Side-chain swaps in a minibinder against a nuclear transport factor 2 family protein

The target, a nuclear transport factor 2 family protein from Alphaproteobacteria: MRRDAELLDAIQTYFDALYTCDLALFDRIFHPACSLFDADEGRITVDPIADYRAVIAKRVSPASRGQDREDDIILIDWLSEKAATVKVRLRIHANIFIDHLCFARGEEGWRIVAKVWHLESVRA

The starting binder, 63 residues long: SAEYFYKLAIRANSKQMSILEKDGKTGSAVYKKAKSLYKEAKRLLAAGIPSEDLIAQLTDFIH

A model of the two together, with the target as the first chain:
Amino acid sequence: MRRDAELLDAIQTYFDALYTCDLALFDRIFHPACSLFDADEGRITVDPIADYRAVIAKRVSPASRGQDREDDIILIDWLSEKAATVKVRLRIHANIFIDHLCFARGEEGWRIVAKVWHLESVRA
Amino acid sequence: SAEYFYKLAIRANSKQMSILEKDGKTGSAVYKKAKSLYKEAKRLLAAGIPSEDLIAQLTDFIH
């Protein structure tokens, strides 16, 4: 139960970081060596975490627009006591994203070491 | 750099437009905004002209 609670708190930190665009939360939850991947355009696109951090730093946050939260945990797939892949869905503005988040737990807690993501749908 | 953000924006807006086209929603305000931002980002990238206002709008589409 304590292990599960720590991972659930880490997942909530991820949702909060993207909802608020708070860089302190972002830096807490993402490992510095993390990269983001997607294949929505038919080729693998890679975004190192530092580049994504620059995007978050410039973003008008969902929170600043008073946007309703639509955050869902779909699956937690434990690899070991210190590693899990988590499938989530979240809304950012008009976009509904679905993610595979690879979490690992080091001495400073749980961090995301890889994210594979997909734009699932767009609210029009 | 402005170039980096415009390239990300072109990618993100292209994804959004593709979904809305498949859903038959090319008349929507979201689609029209995405298409307008896509065209402007391509123009400014080709011209090497930064626009902080456009960059701020483009971050909405990047994940």

The binder's first helix runs past the target's Ala54, Val55 and Lys58, an acidic patch made of Asp38, Asp40 and Glu41, and a nonpolar stretch at Leu119 and Val122. Its third helix meets the target's Lys58, Arg59 and Arg65, and its last residue, His63, sits among the target's Tyr52, Phe97, Asp99, Lys115 and Trp117.

All structures and outcomes here come from computation, with nothing measured by experiment. Each round makes one or two swaps in the working design, meaning the best binder so far.

1. Gain, loss or no change from swapping aspartate 60 to glutamate? No change is predicted. In the third helix, either residue forms a salt bridge with the target's Arg65 and rests against its His93. The site seems to accept an acid of either length, and the working design keeps Asp60.

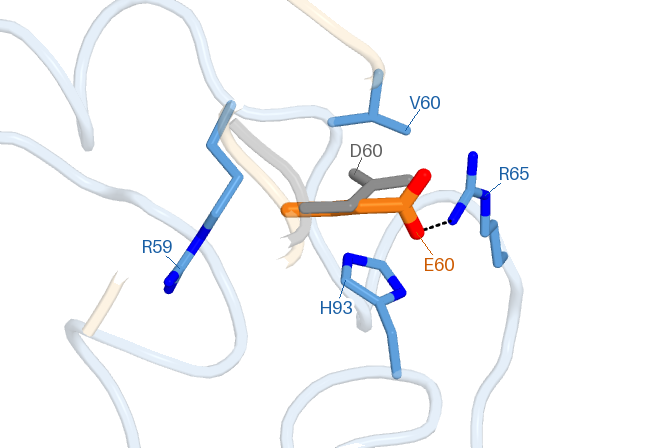
Aspartate 60 to glutamate, with the old side chain in gray, the new one in orange and the target's Arg59, Val60, Arg65 and His93 in blue. Throughout, dashed lines are the polar contacts of just the one model drawn; a bond that most other predictions lack is treated as absent in the text.

2. Is isoleucine 19 to alanine neutral as far as binding goes? Yes, it is computed to be neutral. Ile19, in the first helix, lies against the target's Leu119 and Val122, which alanine hardly reaches. A hydrogen bond appears between the binder's Ser14 and the target's Glu41 and may offset the lost packing. Ile19 stays.

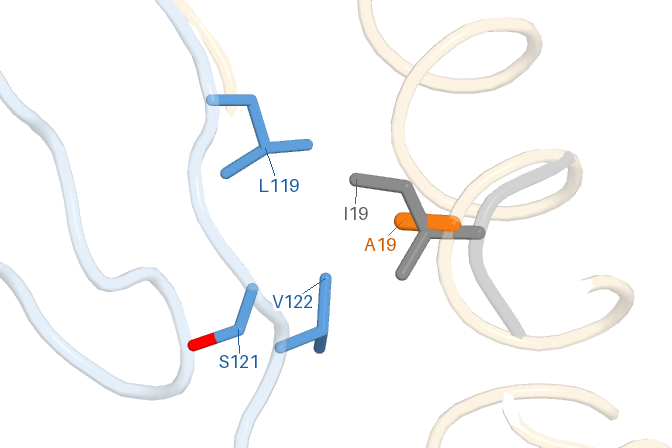
Isoleucine 19 to alanine, beside the target's Leu119, Ser121 and Val122.

3. What is the expected outcome of lysine 25 to tyrosine? Probably diminished binding. Lys25, in the loop after the first helix, touches the target's Ala124. The variant cannot be placed reliably on the target, so there are no new contacts to explain the loss, and the swap is dropped.

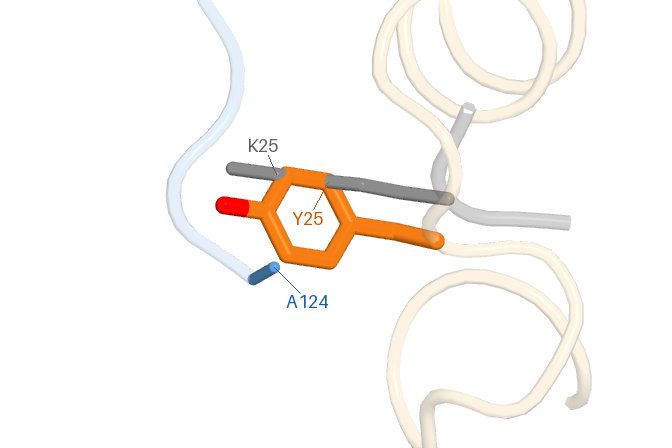
Lysine 25 to tyrosine, near the target's Ala124.

4. How does a variant with glutamine 16 to phenylalanine and threonine 59 to phenylalanine compare with the working design? It is predicted to bind far more weakly. The binder's Gln16 hydrogen-bonds to the target's Asn95 and touches Val122, while its Thr59 lies against the target's Lys58 and Arg59. Bulky rings may fit poorly, but the variant has no dependable modelled position and neither swap can be singled out. Both are dropped.

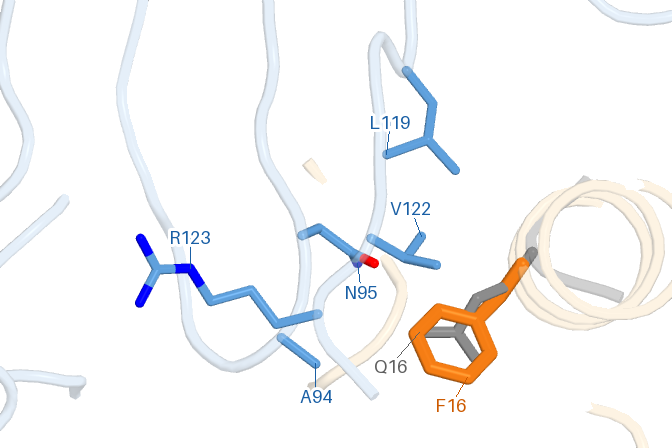
Glutamine 16 to phenylalanine, with the target's Asn95, Leu119 and Val122.

5. Could you say whether phenylalanine 5 to tyrosine improves affinity? No, predicted affinity holds steady. Phe5, early in the first helix, covers the target's Ala54, Val55 and Lys58. Tyrosine gives up Ala54 but keeps the others, which suggests that the shared ring does the useful work. Phe5 remains.

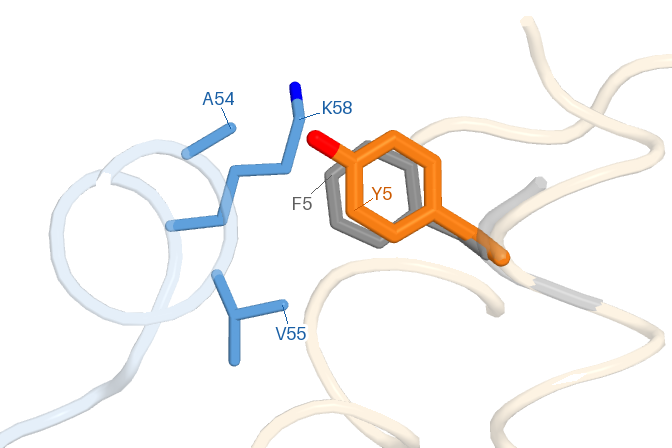
Phenylalanine 5 to tyrosine, with the target's Ala54, Val55 and Lys58.

6. Would lysine 15 to glutamate, with lysine 25 to isoleucine, tighten or loosen the grip? Loosen it, by prediction. The binder's Lys15 forms salt bridges with the target's Asp38 and Asp40, so an acid in its place would plausibly be repelled. However, the variant yields no trustworthy arrangement, and replacing Lys25 alone is already costly in round 3. Both lysines stay.

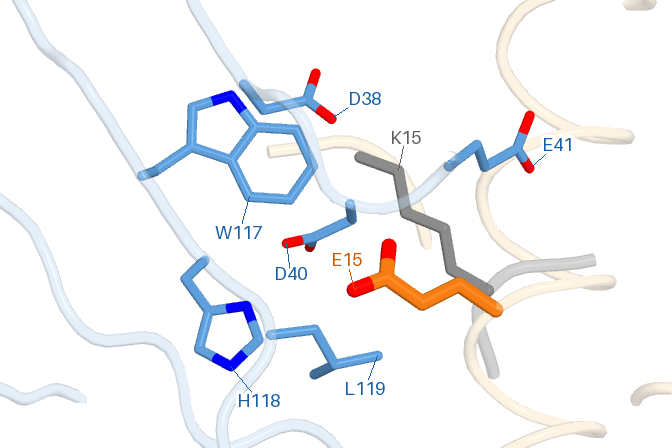
Lysine 15 to glutamate, with the target's Asp38, Asp40, Glu41 and Trp117.

7. Gain, loss or no change from glutamine 16 to asparagine? No change is expected. The shorter amide in the first helix still touches the target's Val122 but loses the hydrogen bond to Asn95. Elsewhere, the binder's Tyr4 gains a hydrogen bond to the target's Asp47, while its Thr59 and His63 lose backbone hydrogen bonds. These shifts apparently matter little on balance, and the swap is not kept.

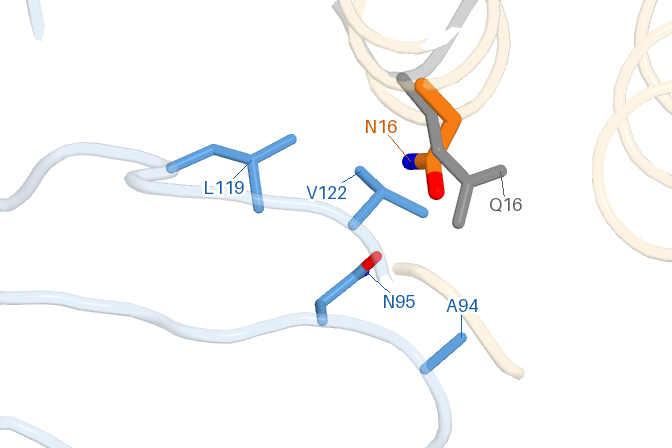
Glutamine 16 to asparagine, near the target's Asn95 and Val122.

8. Is tyrosine 4 to methionine, with lysine 22 to arginine, a neutral change? No, it is predicted to be beneficial. At one end of the first helix, Met4 rests on the target's Asp51 as tyrosine does. At the other, Arg22 grazes the target's Glu120, where lysine has no lasting contact. The binder's Ser14 and His63 gain hydrogen bonds to the target's Glu41 and Tyr52 respectively, though contacts with the target's Leu90 and Ala94 lapse. Either swap could be responsible, and both enter the working design.

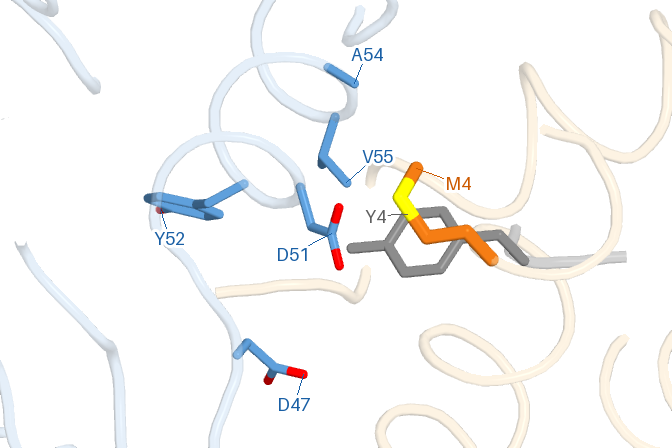
Tyrosine 4 to methionine, with the target's Asp47, Asp51 and Tyr52.

9. What should we expect from phenylalanine 5 to valine and lysine 25 to leucine? Probably diminished binding. The binder's Val5 only brushes the target's Val55 and Lys58, while its Leu25 preserves the loop's contact with the target's Ala124. Losing the ring's broad surface is a likely cause, though the loop swap may contribute. Neither is kept.

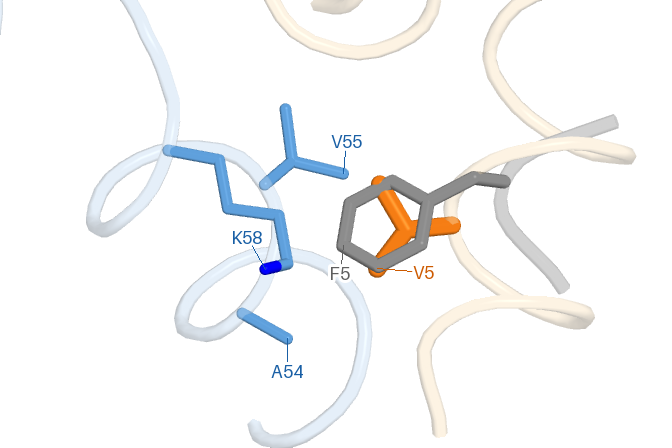
Phenylalanine 5 to valine, beside the target's Ala54, Val55 and Lys58.

10. How does the alanine 56 to valine variant bind compared with the working design? Far more tightly, according to the prediction. Ala56, in the third helix, makes no consistent contact, whereas valine just reaches the target's Lys58 and Val60. The binder's His63 also loses a backbone hydrogen bond to the target's Tyr52. The added methyl groups may fill a small gap, but such light contacts do not fully explain so large a gain. Val56 is carried forward.

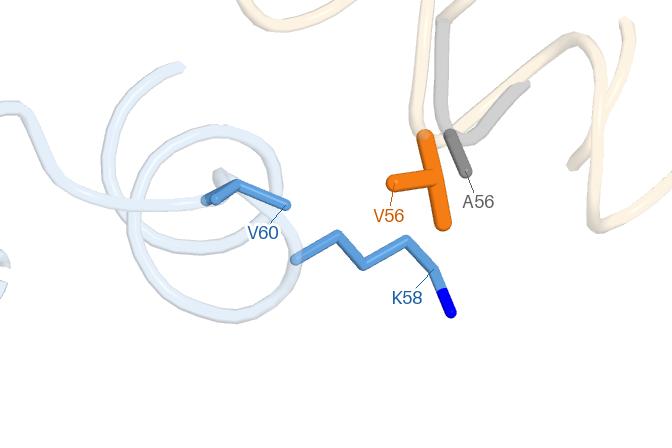
Alanine 56 to valine, with the target's Lys58 and Val60.

11. Can you tell whether serine 14 to asparagine, with leucine 20 to phenylalanine, improves affinity? No, computed affinity drops sharply. In the first helix, Asn14 keeps the hydrogen bond to the target's Glu41, and Phe20 reaches the target's Ala124 as well as Val122. Meanwhile, the binder's Ile19 and Lys25 lose their hold on the target's Ser121 and Ala124, so the ring may be crowding its neighbours. Both swaps are dropped.

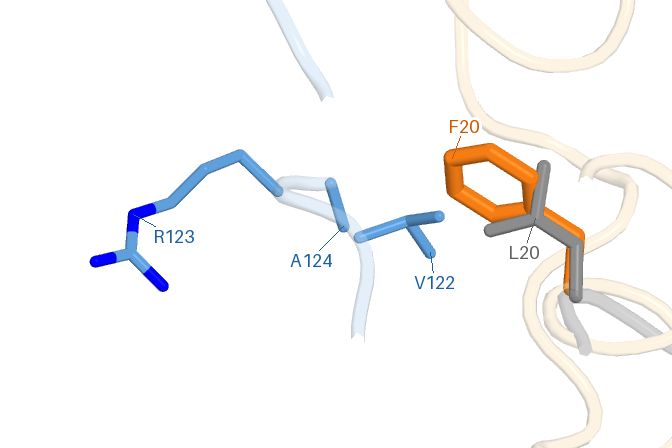
Leucine 20 to phenylalanine, near the target's Val122, Arg123 and Ala124.

12. Would alanine 9 to glycine and glutamine 16 to threonine tighten or loosen the grip? Tighten it, in the model. Position 9, in the first helix, has no regular contact with the target before or after. Thr16 stays against the target's Val122 and gives up the hydrogen bond to Asn95. The contacts do not explain the gain or show which swap supplies it. Both join the working design.

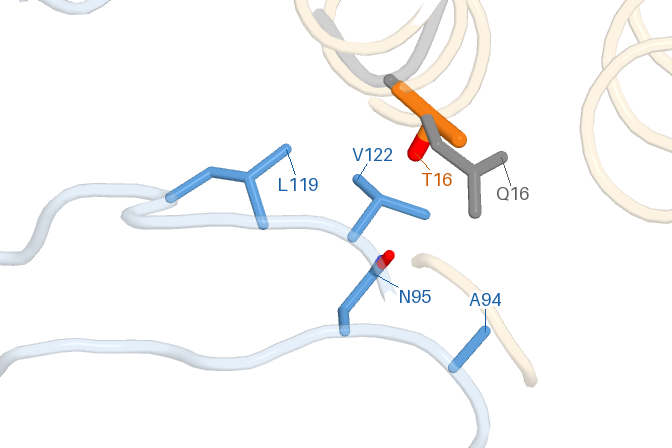
Glutamine 16 to threonine, with the target's Ala94, Asn95, Leu119 and Val122.

13. Gain, loss or no change from threonine 16 to arginine plus isoleucine 49 to valine? No change is predicted. Arg16 restores a hydrogen bond to the target's Asn95 and still meets Val122, while the binder's loop position 49 stays out of the interface. As in round 7, the bond to Asn95 seems to count for little. Thr16 and Ile49 remain.

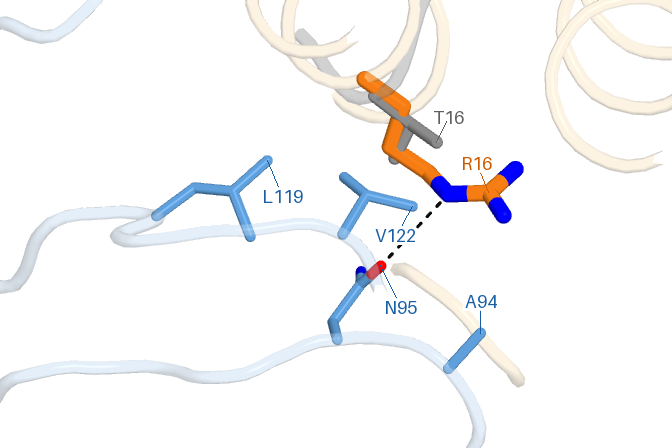
Threonine 16 to arginine, beside the target's Asn95 and Val122.

14. Is phenylalanine 5 to asparagine, with leucine 8 to valine, neutral for binding? No, it is predicted to be strongly detrimental. The small, polar Asn5 only skims the target's Lys58, and Val8 loses leucine's faint contacts with the target's Asp47, Asp51 and Val55. The binder's Met4, Ser14 and Asp60 lose contacts too. Thinning this nonpolar face of the first helix probably unsettles the wider interface, and the pair is dropped.

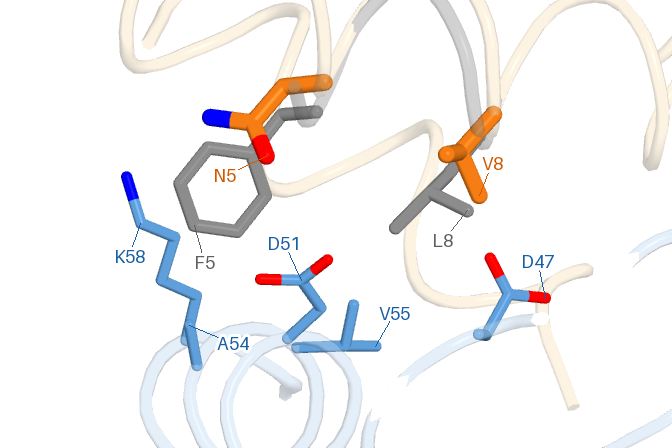
Phenylalanine 5 to asparagine and leucine 8 to valine, with the target's Asp47, Asp51, Ala54, Val55 and Lys58.

15. What is the expected result of phenylalanine 5 to proline and valine 30 to lysine? Probably weaker binding. Pro5 retains none of the ring's contacts, and proline can also distort a helix. In the second helix, Lys30 keeps valine's contact with the target's Ala94 and adds Ala124. Position 5 is thus the likelier cause, though it is not isolated. Neither swap is kept.

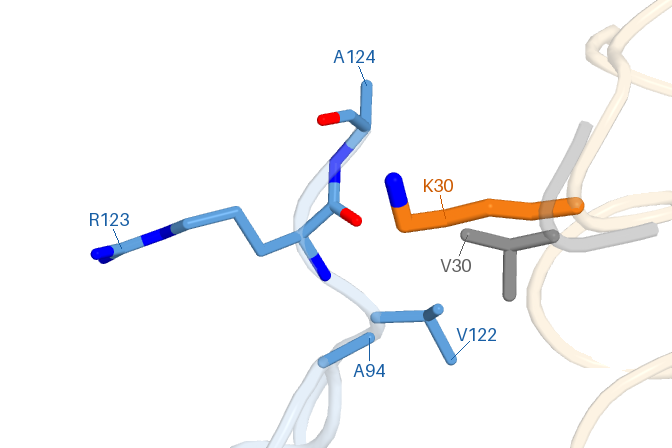
Valine 30 to lysine, near the target's Ala94, Val122 and Ala124.

16. How does a variant with serine 14 to asparagine and isoleucine 62 to threonine bind? Much as the working design does, by prediction. Asn14 maintains the hydrogen bond to the target's Glu41. In the binder's tail, Thr62 keeps isoleucine's contact with the target's Val55 and the backbone hydrogen bond to Arg59. Neither swap is adopted, but the tolerance of Asn14 here points toward Phe20 as the trouble in round 11.

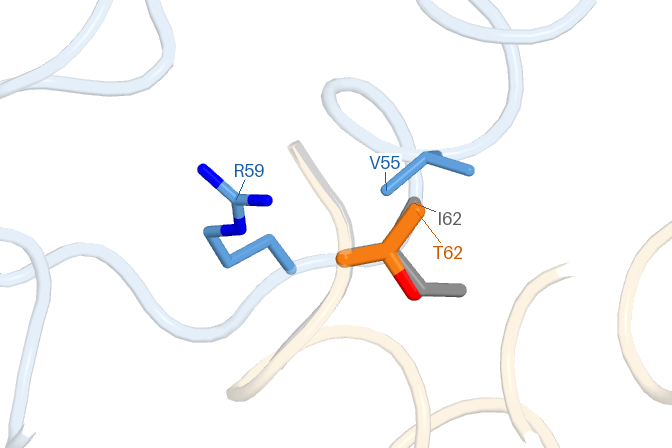
Isoleucine 62 to threonine, with the target's Val55 and Arg59.

17. Would you say that aspartate 23 to glutamate, with glutamate 52 to aspartate, improves affinity? No, modelled affinity is steady. The binder's position 23 has no lasting target contact either way. In the third helix, the shorter Asp52 loses the salt bridge to the target's Lys58, while the binder's Lys15 gains one with the target's Asp40, perhaps in compensation. The working design is unchanged.

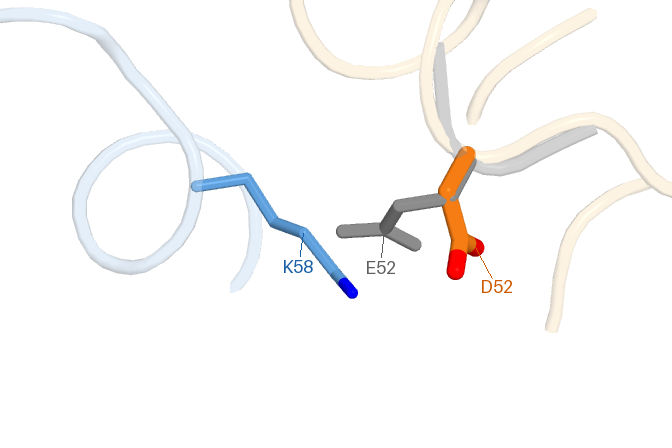
Glutamate 52 to aspartate, beside the target's Lys58.

18. Would isoleucine 55 to tryptophan tighten or loosen the grip? Neither, the prediction suggests. Both side chains extend from the third helix to lie along the target's Lys58. The larger ring seems to find room but no new partner, so Ile55 stays.

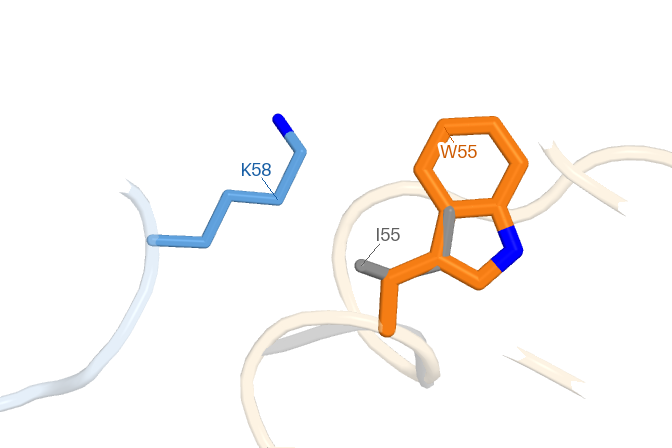
Isoleucine 55 to tryptophan, with the target's Lys58.

The best design overall is the one from round 12, predicted to bind far better than the start and with a confidently modelled interface. It carries tyrosine 4 to methionine, alanine 9 to glycine, glutamine 16 to threonine, lysine 22 to arginine and alanine 56 to valine.

Its sequence: SAEMFYKLGIRANSKTMSILERDGKTGSAVYKKAKSLYKEAKRLLAAGIPSEDLIVQLTDFIH

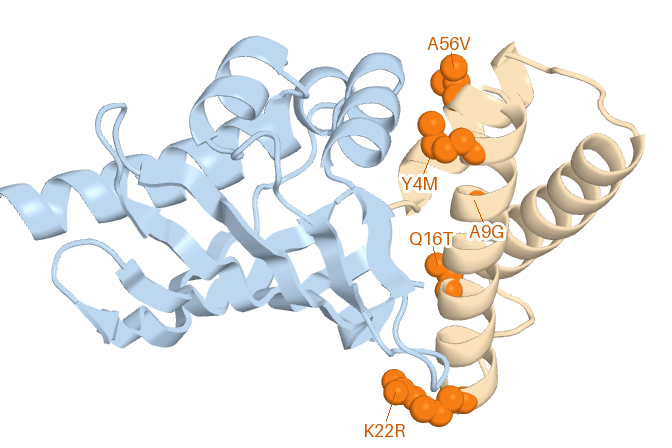
The whole final complex, with the target in pale blue, the binder in pale orange and the side chains that differ from the start as orange spheres.

What, then, does this target want from a binder? Along the first helix, the predictions favor an aromatic ring at position 5 over the target's Val55 and Lys58, a lysine at 15 facing the acidic patch, and a leucine at 20 against the target's Val122. A small polar residue at binder position 14 can hydrogen-bond to the target's Glu41, and position 16 accepts several polar side chains. Met4 with Arg22, and Gly9 with Thr16, are supported only as pairs.

In the third helix, the predictions favor valine over alanine at 56, the clearest gain from a single swap. An acid of either length at binder position 60 pairs with the target's Arg65, and positions 52, 55 and 62 allow some latitude. The binder's Arg11, bridging to the target's Asp47, and its His63, bonding to the target's Tyr52, Asp99 and Lys115, look important from their contacts, though neither is varied.

The predictions disfavor tyrosine in place of the binder's Lys25. On the less certain evidence of paired swaps, they also argue against losing the aromatic ring at 5, reversing the charge at 15, and placing phenylalanine at 20 or at 16 and 59 together.